# Mutating a minibinder against a DUF2141 domain-containing protein

A loop-borne phenylalanine, offering a broad aromatic face, was the most distinctive residue of the site studied on this DUF2141 domain-containing protein from Alphaproteobacteria. All structures, and the binding verdicts drawn from them, were computed rather than measured.

Target sequence: MHLLPTIIVMSAMAAPAAGMAGDITVSIEGLRSDRGSVRVAVCPEDSFTKPSCPYTASVPATSAQVTVDDVPDGIYAVQAYHDENSDQKLNRRGLRPFEGLAFSNDAPMRFGPPRFPDAAVRVRGDGRITLNMRYYQ

Starting binder, 87 residues: QSFAQALLENFIELLRNFLARLARRARRRGGDGDEEEDLLAAIDDIPPPDFTVEEFRRFIRRNARFFRDWPPEDIESWLRILEEARQ

Here is the predicted structure of the unmutated complex.
Amino acid sequence: MHLLPTIIVMSAMAAPAAGMAGDITVSIEGLRSDRGSVRVAVCPEDSFTKPSCPYTASVPATSAQVTVDDVPDGIYAVQAYHDENSDQKLNRRGLRPFEGLAFSNDAPMRFGPPRFPDAAVRVRGDGRITLNMRYYQ
Amino acid sequence: QSFAQALLENFIELLRNFLARLARRARRRGGDGDEEEDLLAAIDDIPPPDFTVEEFRRFIRRNARFFRDWPPEDIESWLRILEEARQ
């Protein structure tokens, strides 16, 4: 009686769903115009709301859908902004936000910035998420 | 345009809207008009969107009575975002 240790074939290659990367399709609702661009980021906790966020994409605002490529499995916050303003003079008038913001789970901005636990979503392979663009006026 | 700048600009508008809501509430109460006037002055005191950490801290100190319900950790979180965005 001989038991062949054929473990290698089944174990290493078939199991690694946890290490896979996928594409995240981000659908944006509530754009107030088709001007400019929609810029999206899928951020680990340590880069949420920071310039260091590694998984980014942008499209013209005529497109309400952005794909972020090659995101490893994990826990992320998804953020977006509507870069509507190619003329930055609106700051001096001060009555309206220049750009819309969106966060996964509609994470709120009450007194503080959006918090990672409120925005956190699990990414596993390919995924889809919808964000609601908010204009704070 | 970076996301951090967009976030900070929207924060300024949230702050303006917060003070404006307080001013409208003070007006509707119909008491002494001083509170509404002070709130309108606080709105005018909001720094421009390219503000520094020091300008924001000064604004909060000058207007502290209107932010009593704001958790201090939330204010510090904004300061941290501002510091990182200005590097």

That phenylalanine, target F111, lay in a loop with M109, G112 and P113, facing the binder's helix 4 and the loop before it. Binder helix 1 met target strand residues Y81, L101 and F103. Each round mutated the incumbent, the best design up to that point.

## Round 1

D69->E lengthened a binder loop aspartate that only grazed target F111. Swapping it in gave a stronger predicted binder, which became the incumbent. The glutamate also just brushed target F111, so the contacts did not explain the gain.

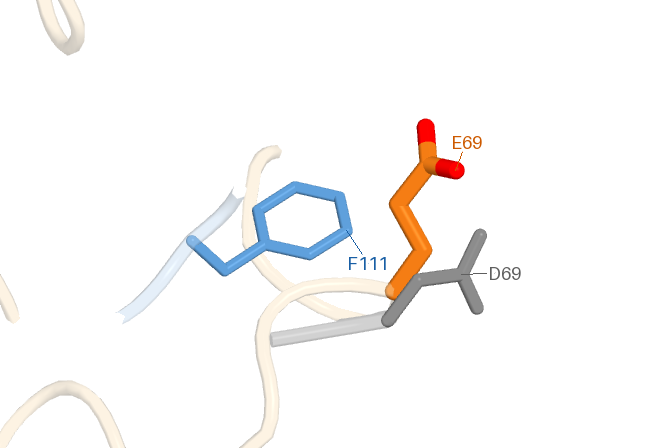
D69->E beside target F111, with the old side chain gray, the new one orange and the target blue. Here and below, any dashes link polar atoms that lie close in one sampled model; the discussion ignores those that don't recur across predictions.

## Round 2

Q1->H/L7->Y/W70->L/I81->T changed both ends of the binder. Q1 had hydrogen-bonded to target Y81, Q88 and E99, while binder L7 met target T49 and M109, W70 met target F111, and I81 met target P113. Relative to the incumbent, the set greatly weakened the predicted association. No reliable bound arrangement emerged, and no single mutation could be blamed.

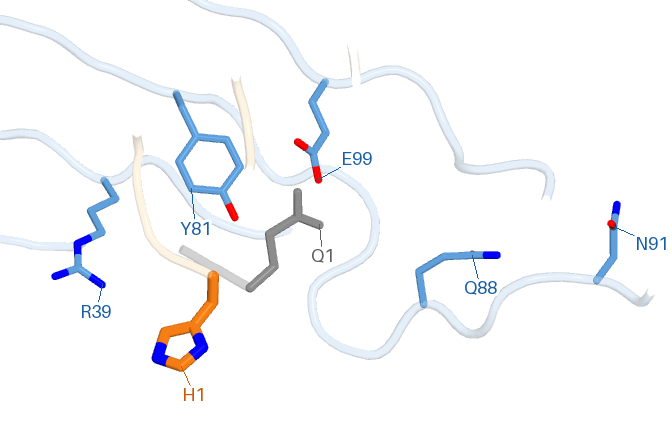
Q1->H with target Y81, Q88 and E99.

## Round 3

N10->V/S77->I/W78->I/I81->H replaced a binder asparagine hydrogen-bonded to the target's E99 backbone, along with helix 4 residues resting on target P113. Scoring placed its predicted binding far below the incumbent's. Binder H81 gained a hydrogen bond to target T49, but I78 lost the tryptophan's packing on target M109 and P113 and its bond to the F111 backbone. Losing the indole was a plausible, though unisolated, cause.

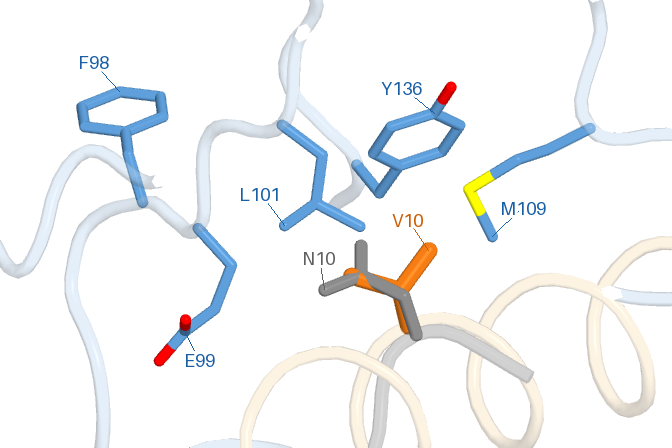
N10->V with target E99, L101, M109 and Y136.

## Round 4

A6->H/E13->I/L14->F/E84->N altered binder A6 and L14, which touched target Y81 and Y136 respectively, and glutamates salt-bridged to target R96 and K50. The computed binding verdict was strongly unfavorable. Binder H6 hydrogen-bonded to target Y81 and E99, but the salt bridges vanished and binder F14 merely skimmed target R110 and F111. Together, the losses may have outweighed the new bonds.

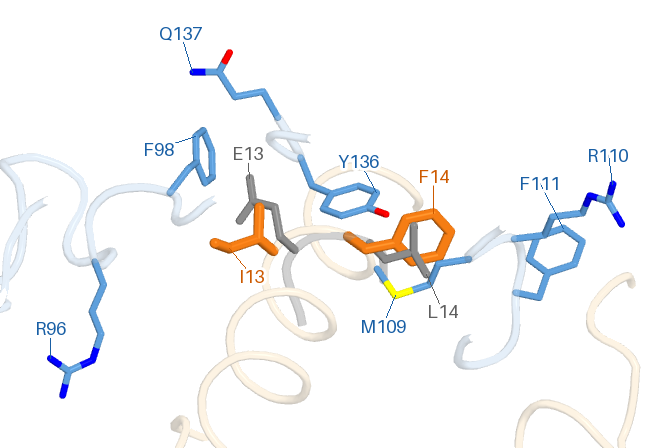
E13->I/L14->F with target R96, F98, F111 and Y136.

## Round 5

In F3->Y/L7->I/F18->L/E84->Q, binder F3 had nestled among target T49, Q79, A80, Y81, L101 and F103. Binder L7 had touched target T49 and M109, F18 target F111, and E84 target K50. The variant's modelled binding fell far short of the incumbent's, with no dependable placement on the target. An added hydroxyl may have crowded position 3, but the other mutations could equally have been responsible.

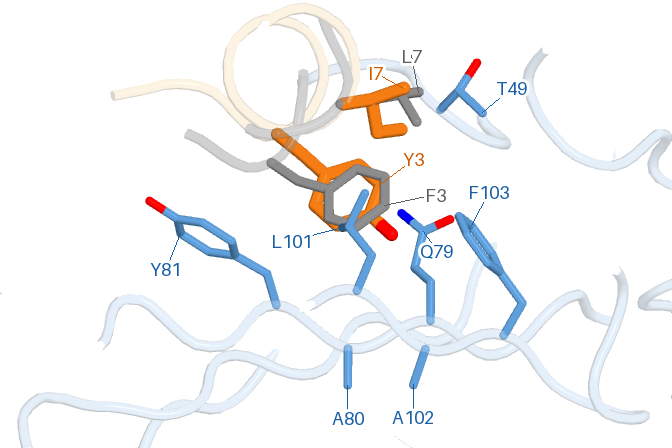
F3->Y/L7->I with target T49, Y81, L101 and F103.

## Round 6

F11->L changed a binder helix 1 residue with no persistent target contact. It was a predicted improvement for binding and was carried forward. The leucine likewise made no lasting contact, but binder L14 now lay against target R110 and F111, while binder W70 lost its hydrogen bond to that loop. The smaller side chain perhaps let helix 1 settle differently.

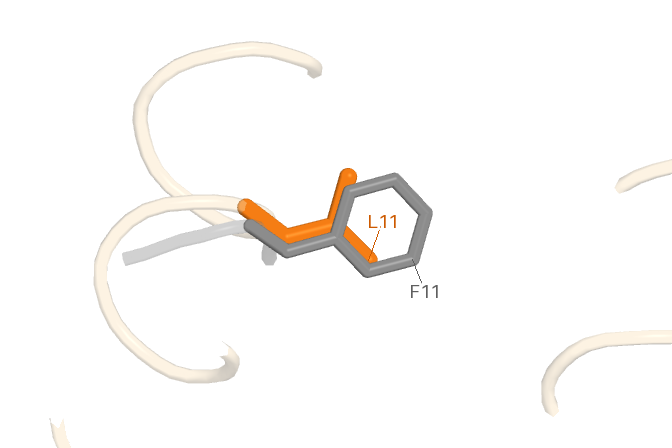
F11->L, with no target residue near enough to draw.

## Round 7

W70->F shrank a binder loop aromatic that leaned on target F111. The swap left a weaker predicted binder. Phenylalanine kept that contact, suggesting that the broader indole surface, or its support of the binder loop, mattered.

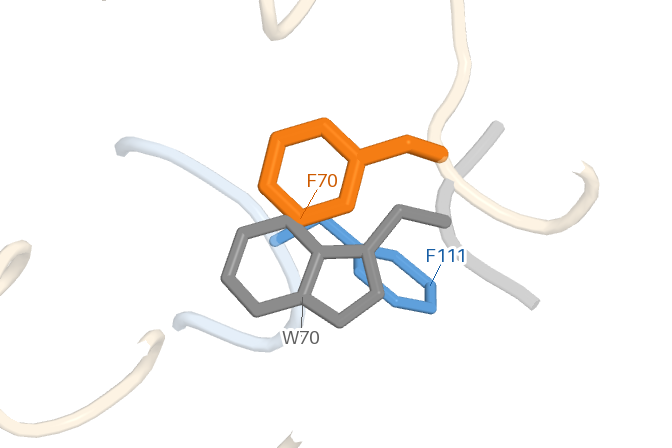
W70->F beside target F111.

## Round 8

A6->G removed a binder methyl group lying against target Y81 and E99. Relative to the incumbent, it sharply weakened the modelled association. The binder shifted, leaving G6 in glancing contact with target R96, P97 and F98. Glycine probably both gave up packing and loosened helix 1.

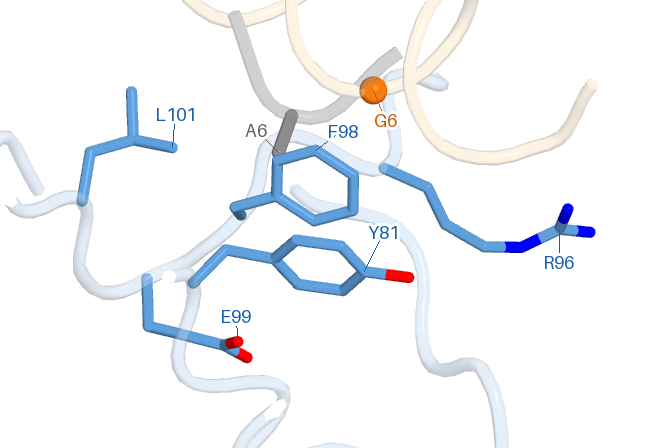
A6->G with target Y81, R96, F98 and E99.

## Round 9

L14->Q made polar a binder helix 1 residue touching target R110 and F111. Its predicted binding ranked below the incumbent's. The glutamine rested on target M109, which binder W78 no longer reached. An amide, costly to strip of water, likely suited these greasy surroundings less well.

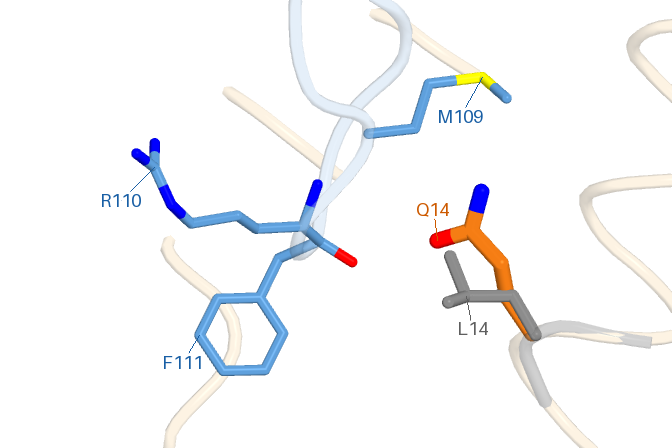
L14->Q with target M109, R110 and F111.

## Round 10

In L7->E/I46->L/E69->I/E84->D, binder L7, E69 and E84 had contacted target T49, F111 and K50 respectively, while binder I46 had no regular partner. The predicted binding verdict was heavily unfavorable, and the binder could not be positioned with confidence. Burying a charge at position 7 was one possible cause.

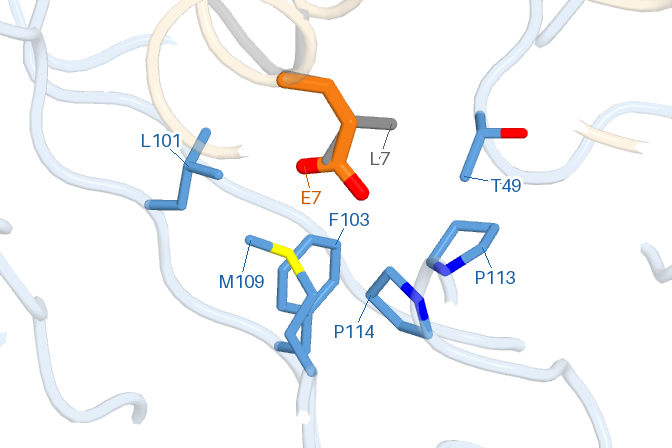
L7->E overlaid on the earlier design's pose, with target T49, L101, F103 and M109.

## Round 11

F18->K replaced a binder helix 1 ring set against target F111. The variant underperformed the incumbent in computed binding. Lysine instead hydrogen-bonded to the backbone of target R110, apparently a poor trade for contact between aromatic rings.

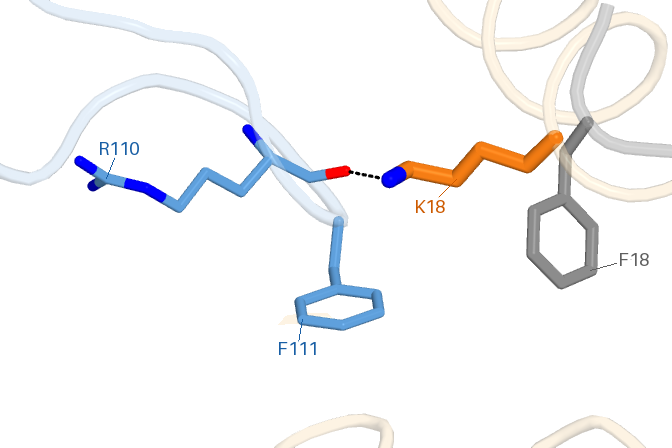
F18->K with target R110 and F111.

## Round 12

Q1->W enlarged the binder's first residue, whose backbone hydrogen-bonded to target Y81. The change was roughly neutral for predicted binding and was not kept. Tryptophan preserved that bond, lay against target Y81, R96 and E99, and hydrogen-bonded to E99. Extra contacts may count for little at a mobile chain end.

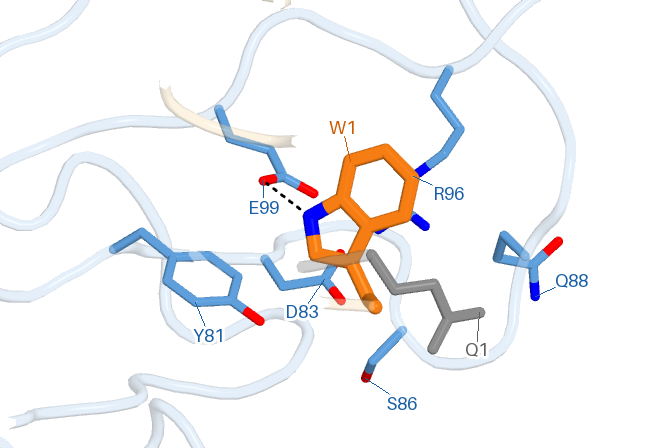
Q1->W with target Y81, R96 and E99.

## Round 13

L7->A truncated a binder helix 1 leucine touching target T49. The substitution was expected to leave a much weaker binder. Alanine scarcely reached target L101, and binder E84 lost its salt bridge to target K50, although binder E73 gained one to target R115. Leucine's bulk probably filled space between the target's strands and loops.

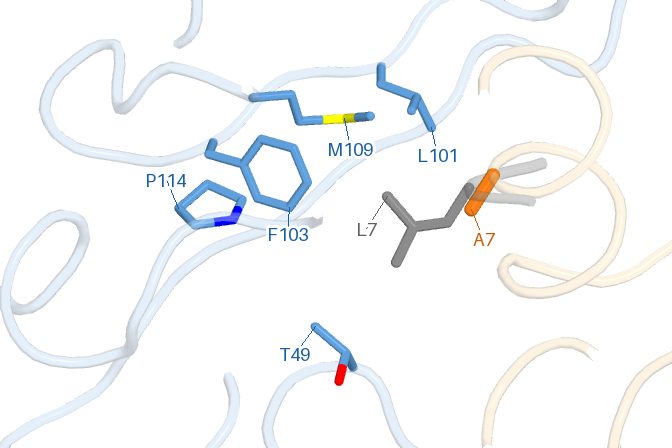
L7->A with target T49, L101, F103 and M109.

## Round 14

E84->A removed the binder helix 4 carboxylate paired with target K50. Compared with the incumbent, it weakened the predicted association. Alanine settled on target P51, and binder E9 lost its salt bridge to target R96. Poorer charge complementarity was the likely cost.

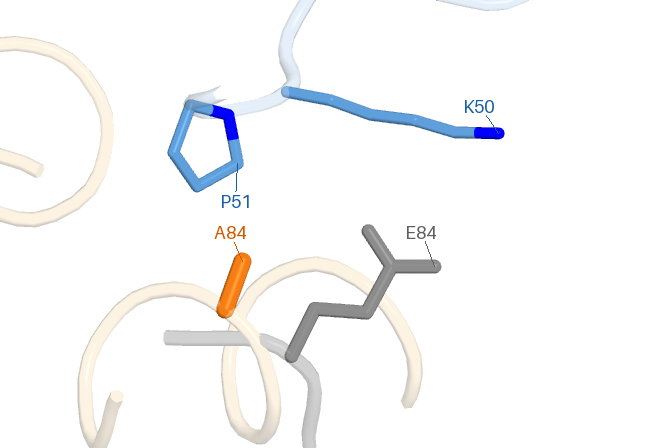
E84->A with target K50 and P51.

## Round 15

In Q1->Y/E13->M/P49->W/W70->S, binder Q1 had bonded to target Y81, E13 had touched target F98 and Y136, and W70 target F111; binder P49 had no stable contact. Scoring put its modelled binding far beneath the incumbent's. Binder W49 reached target R92, but Y1 lacked the backbone hydrogen bond and S70 offered target F111 much less side chain. That shrinkage echoed round 7, though its share of the loss was unknown.

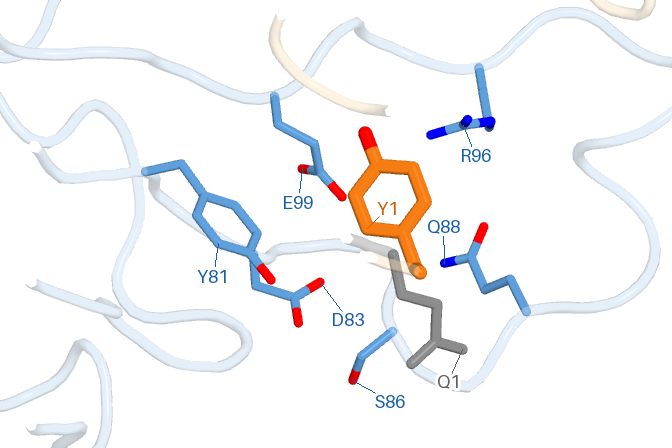
Q1->Y with target Y81 and E99.

## Round 16

S77->H enlarged a binder helix 4 serine sitting on target P113. The computed binding verdict was sharply unfavorable. Histidine kept that contact, reached target R115 and hydrogen-bonded to the P114 backbone, yet helix 1 contacts rearranged. The ring may have disturbed a close fit against the proline.

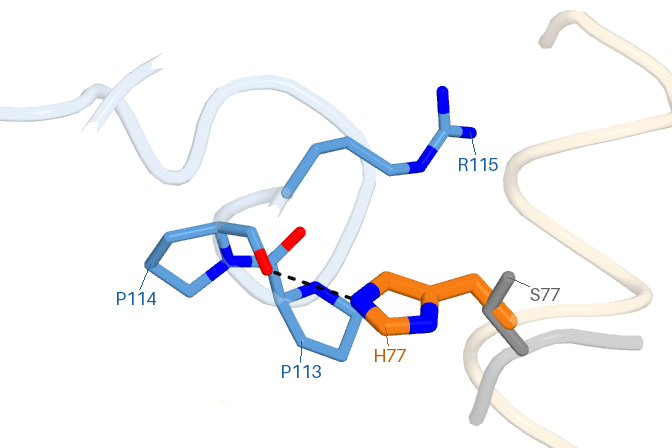
S77->H with target P113, P114 and R115.

## Round 17

In A6->V/N10->A/E13->V/G31->L, binder A6 had touched target Y81 and E99, N10 target E99, L101 and Y136, and E13 target F98 and Y136; binder G31 had no consistent partner. The variant outperformed the incumbent in predicted binding and replaced it. Binder V6 additionally reached target L101, A10 kept only target Y136, and V13 met target Y136 and Q137, while L31 stayed off the interface. A more nonpolar helix face plausibly repaid the asparagine's lost hydrogen bond, but no mutation could be credited alone.

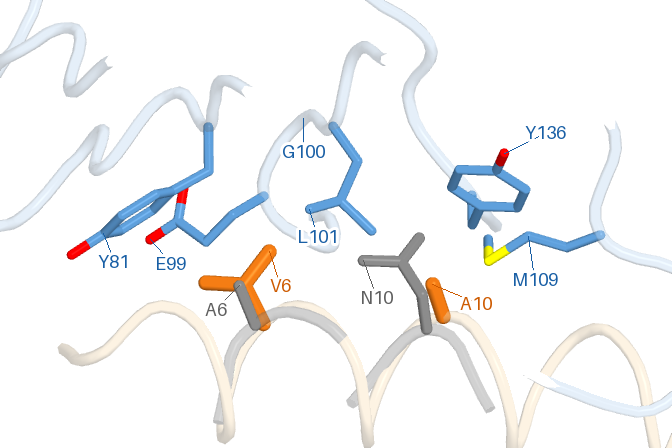
A6->V/N10->A with target Y81, E99, L101 and Y136.

## Round 18

P71->A replaced a binder loop proline resting on target F111. It was essentially neutral for predicted binding, and the incumbent stayed. Alanine made no sustained target contact, suggesting that the proline's had contributed little.

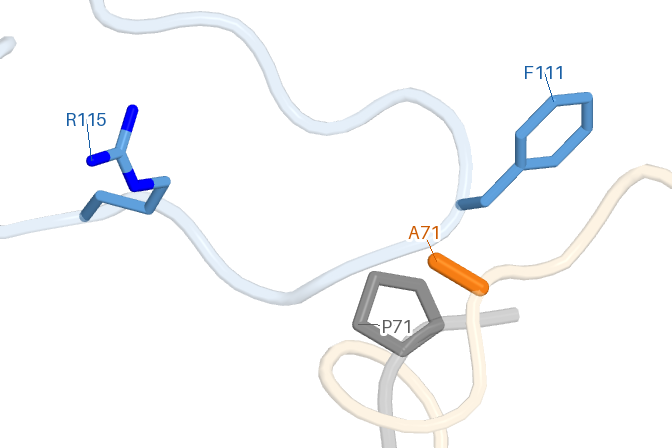
P71->A with target F111 and R115.

## The final design and the target's preferences

The best design came from round 17. It carried A6->V/N10->A/F11->L/E13->V/G31->L/D69->E and ranked far above the start in predicted binding, with a confidently modelled interface.

Final sequence: QSFAQVLLEALIVLLRNFLARLARRARRRGLDGDEEEDLLAAIDDIPPPDFTVEEFRRFIRRNARFFREWPPEDIESWLRILEEARQ

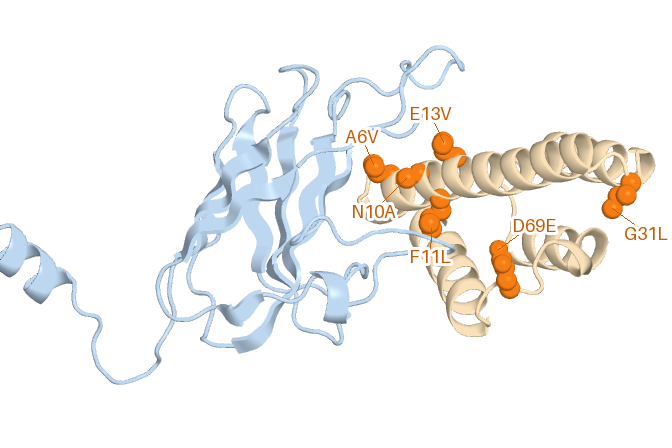
The final complex, with the target pale blue, the binder pale orange and side chains differing from the start as orange spheres.

The predictions favored a largely nonpolar face on binder helix 1. Single mutations supported leucine at 7 and 14, leucine over phenylalanine at 11, and a side chain at 6. Valine at 6 and 13 and alanine at 10 were supported only as part of a group. Binder F3 sat snugly against the target's strands but was never tested alone.

Around target F111, the models preferred large aromatics, binder F18 and W70. On helix 4 they favored a small residue at 77, facing target P113, and glutamate at 84, near target K50, although that salt bridge was absent from the final model. The case for binder W78 and I81 rested on combined mutations.

The predictions argued against glycine at binder position 6, truncation at 7 or 70, polar residues at 14 or 18, and bulk at 77, even where the replacement brought a new hydrogen bond.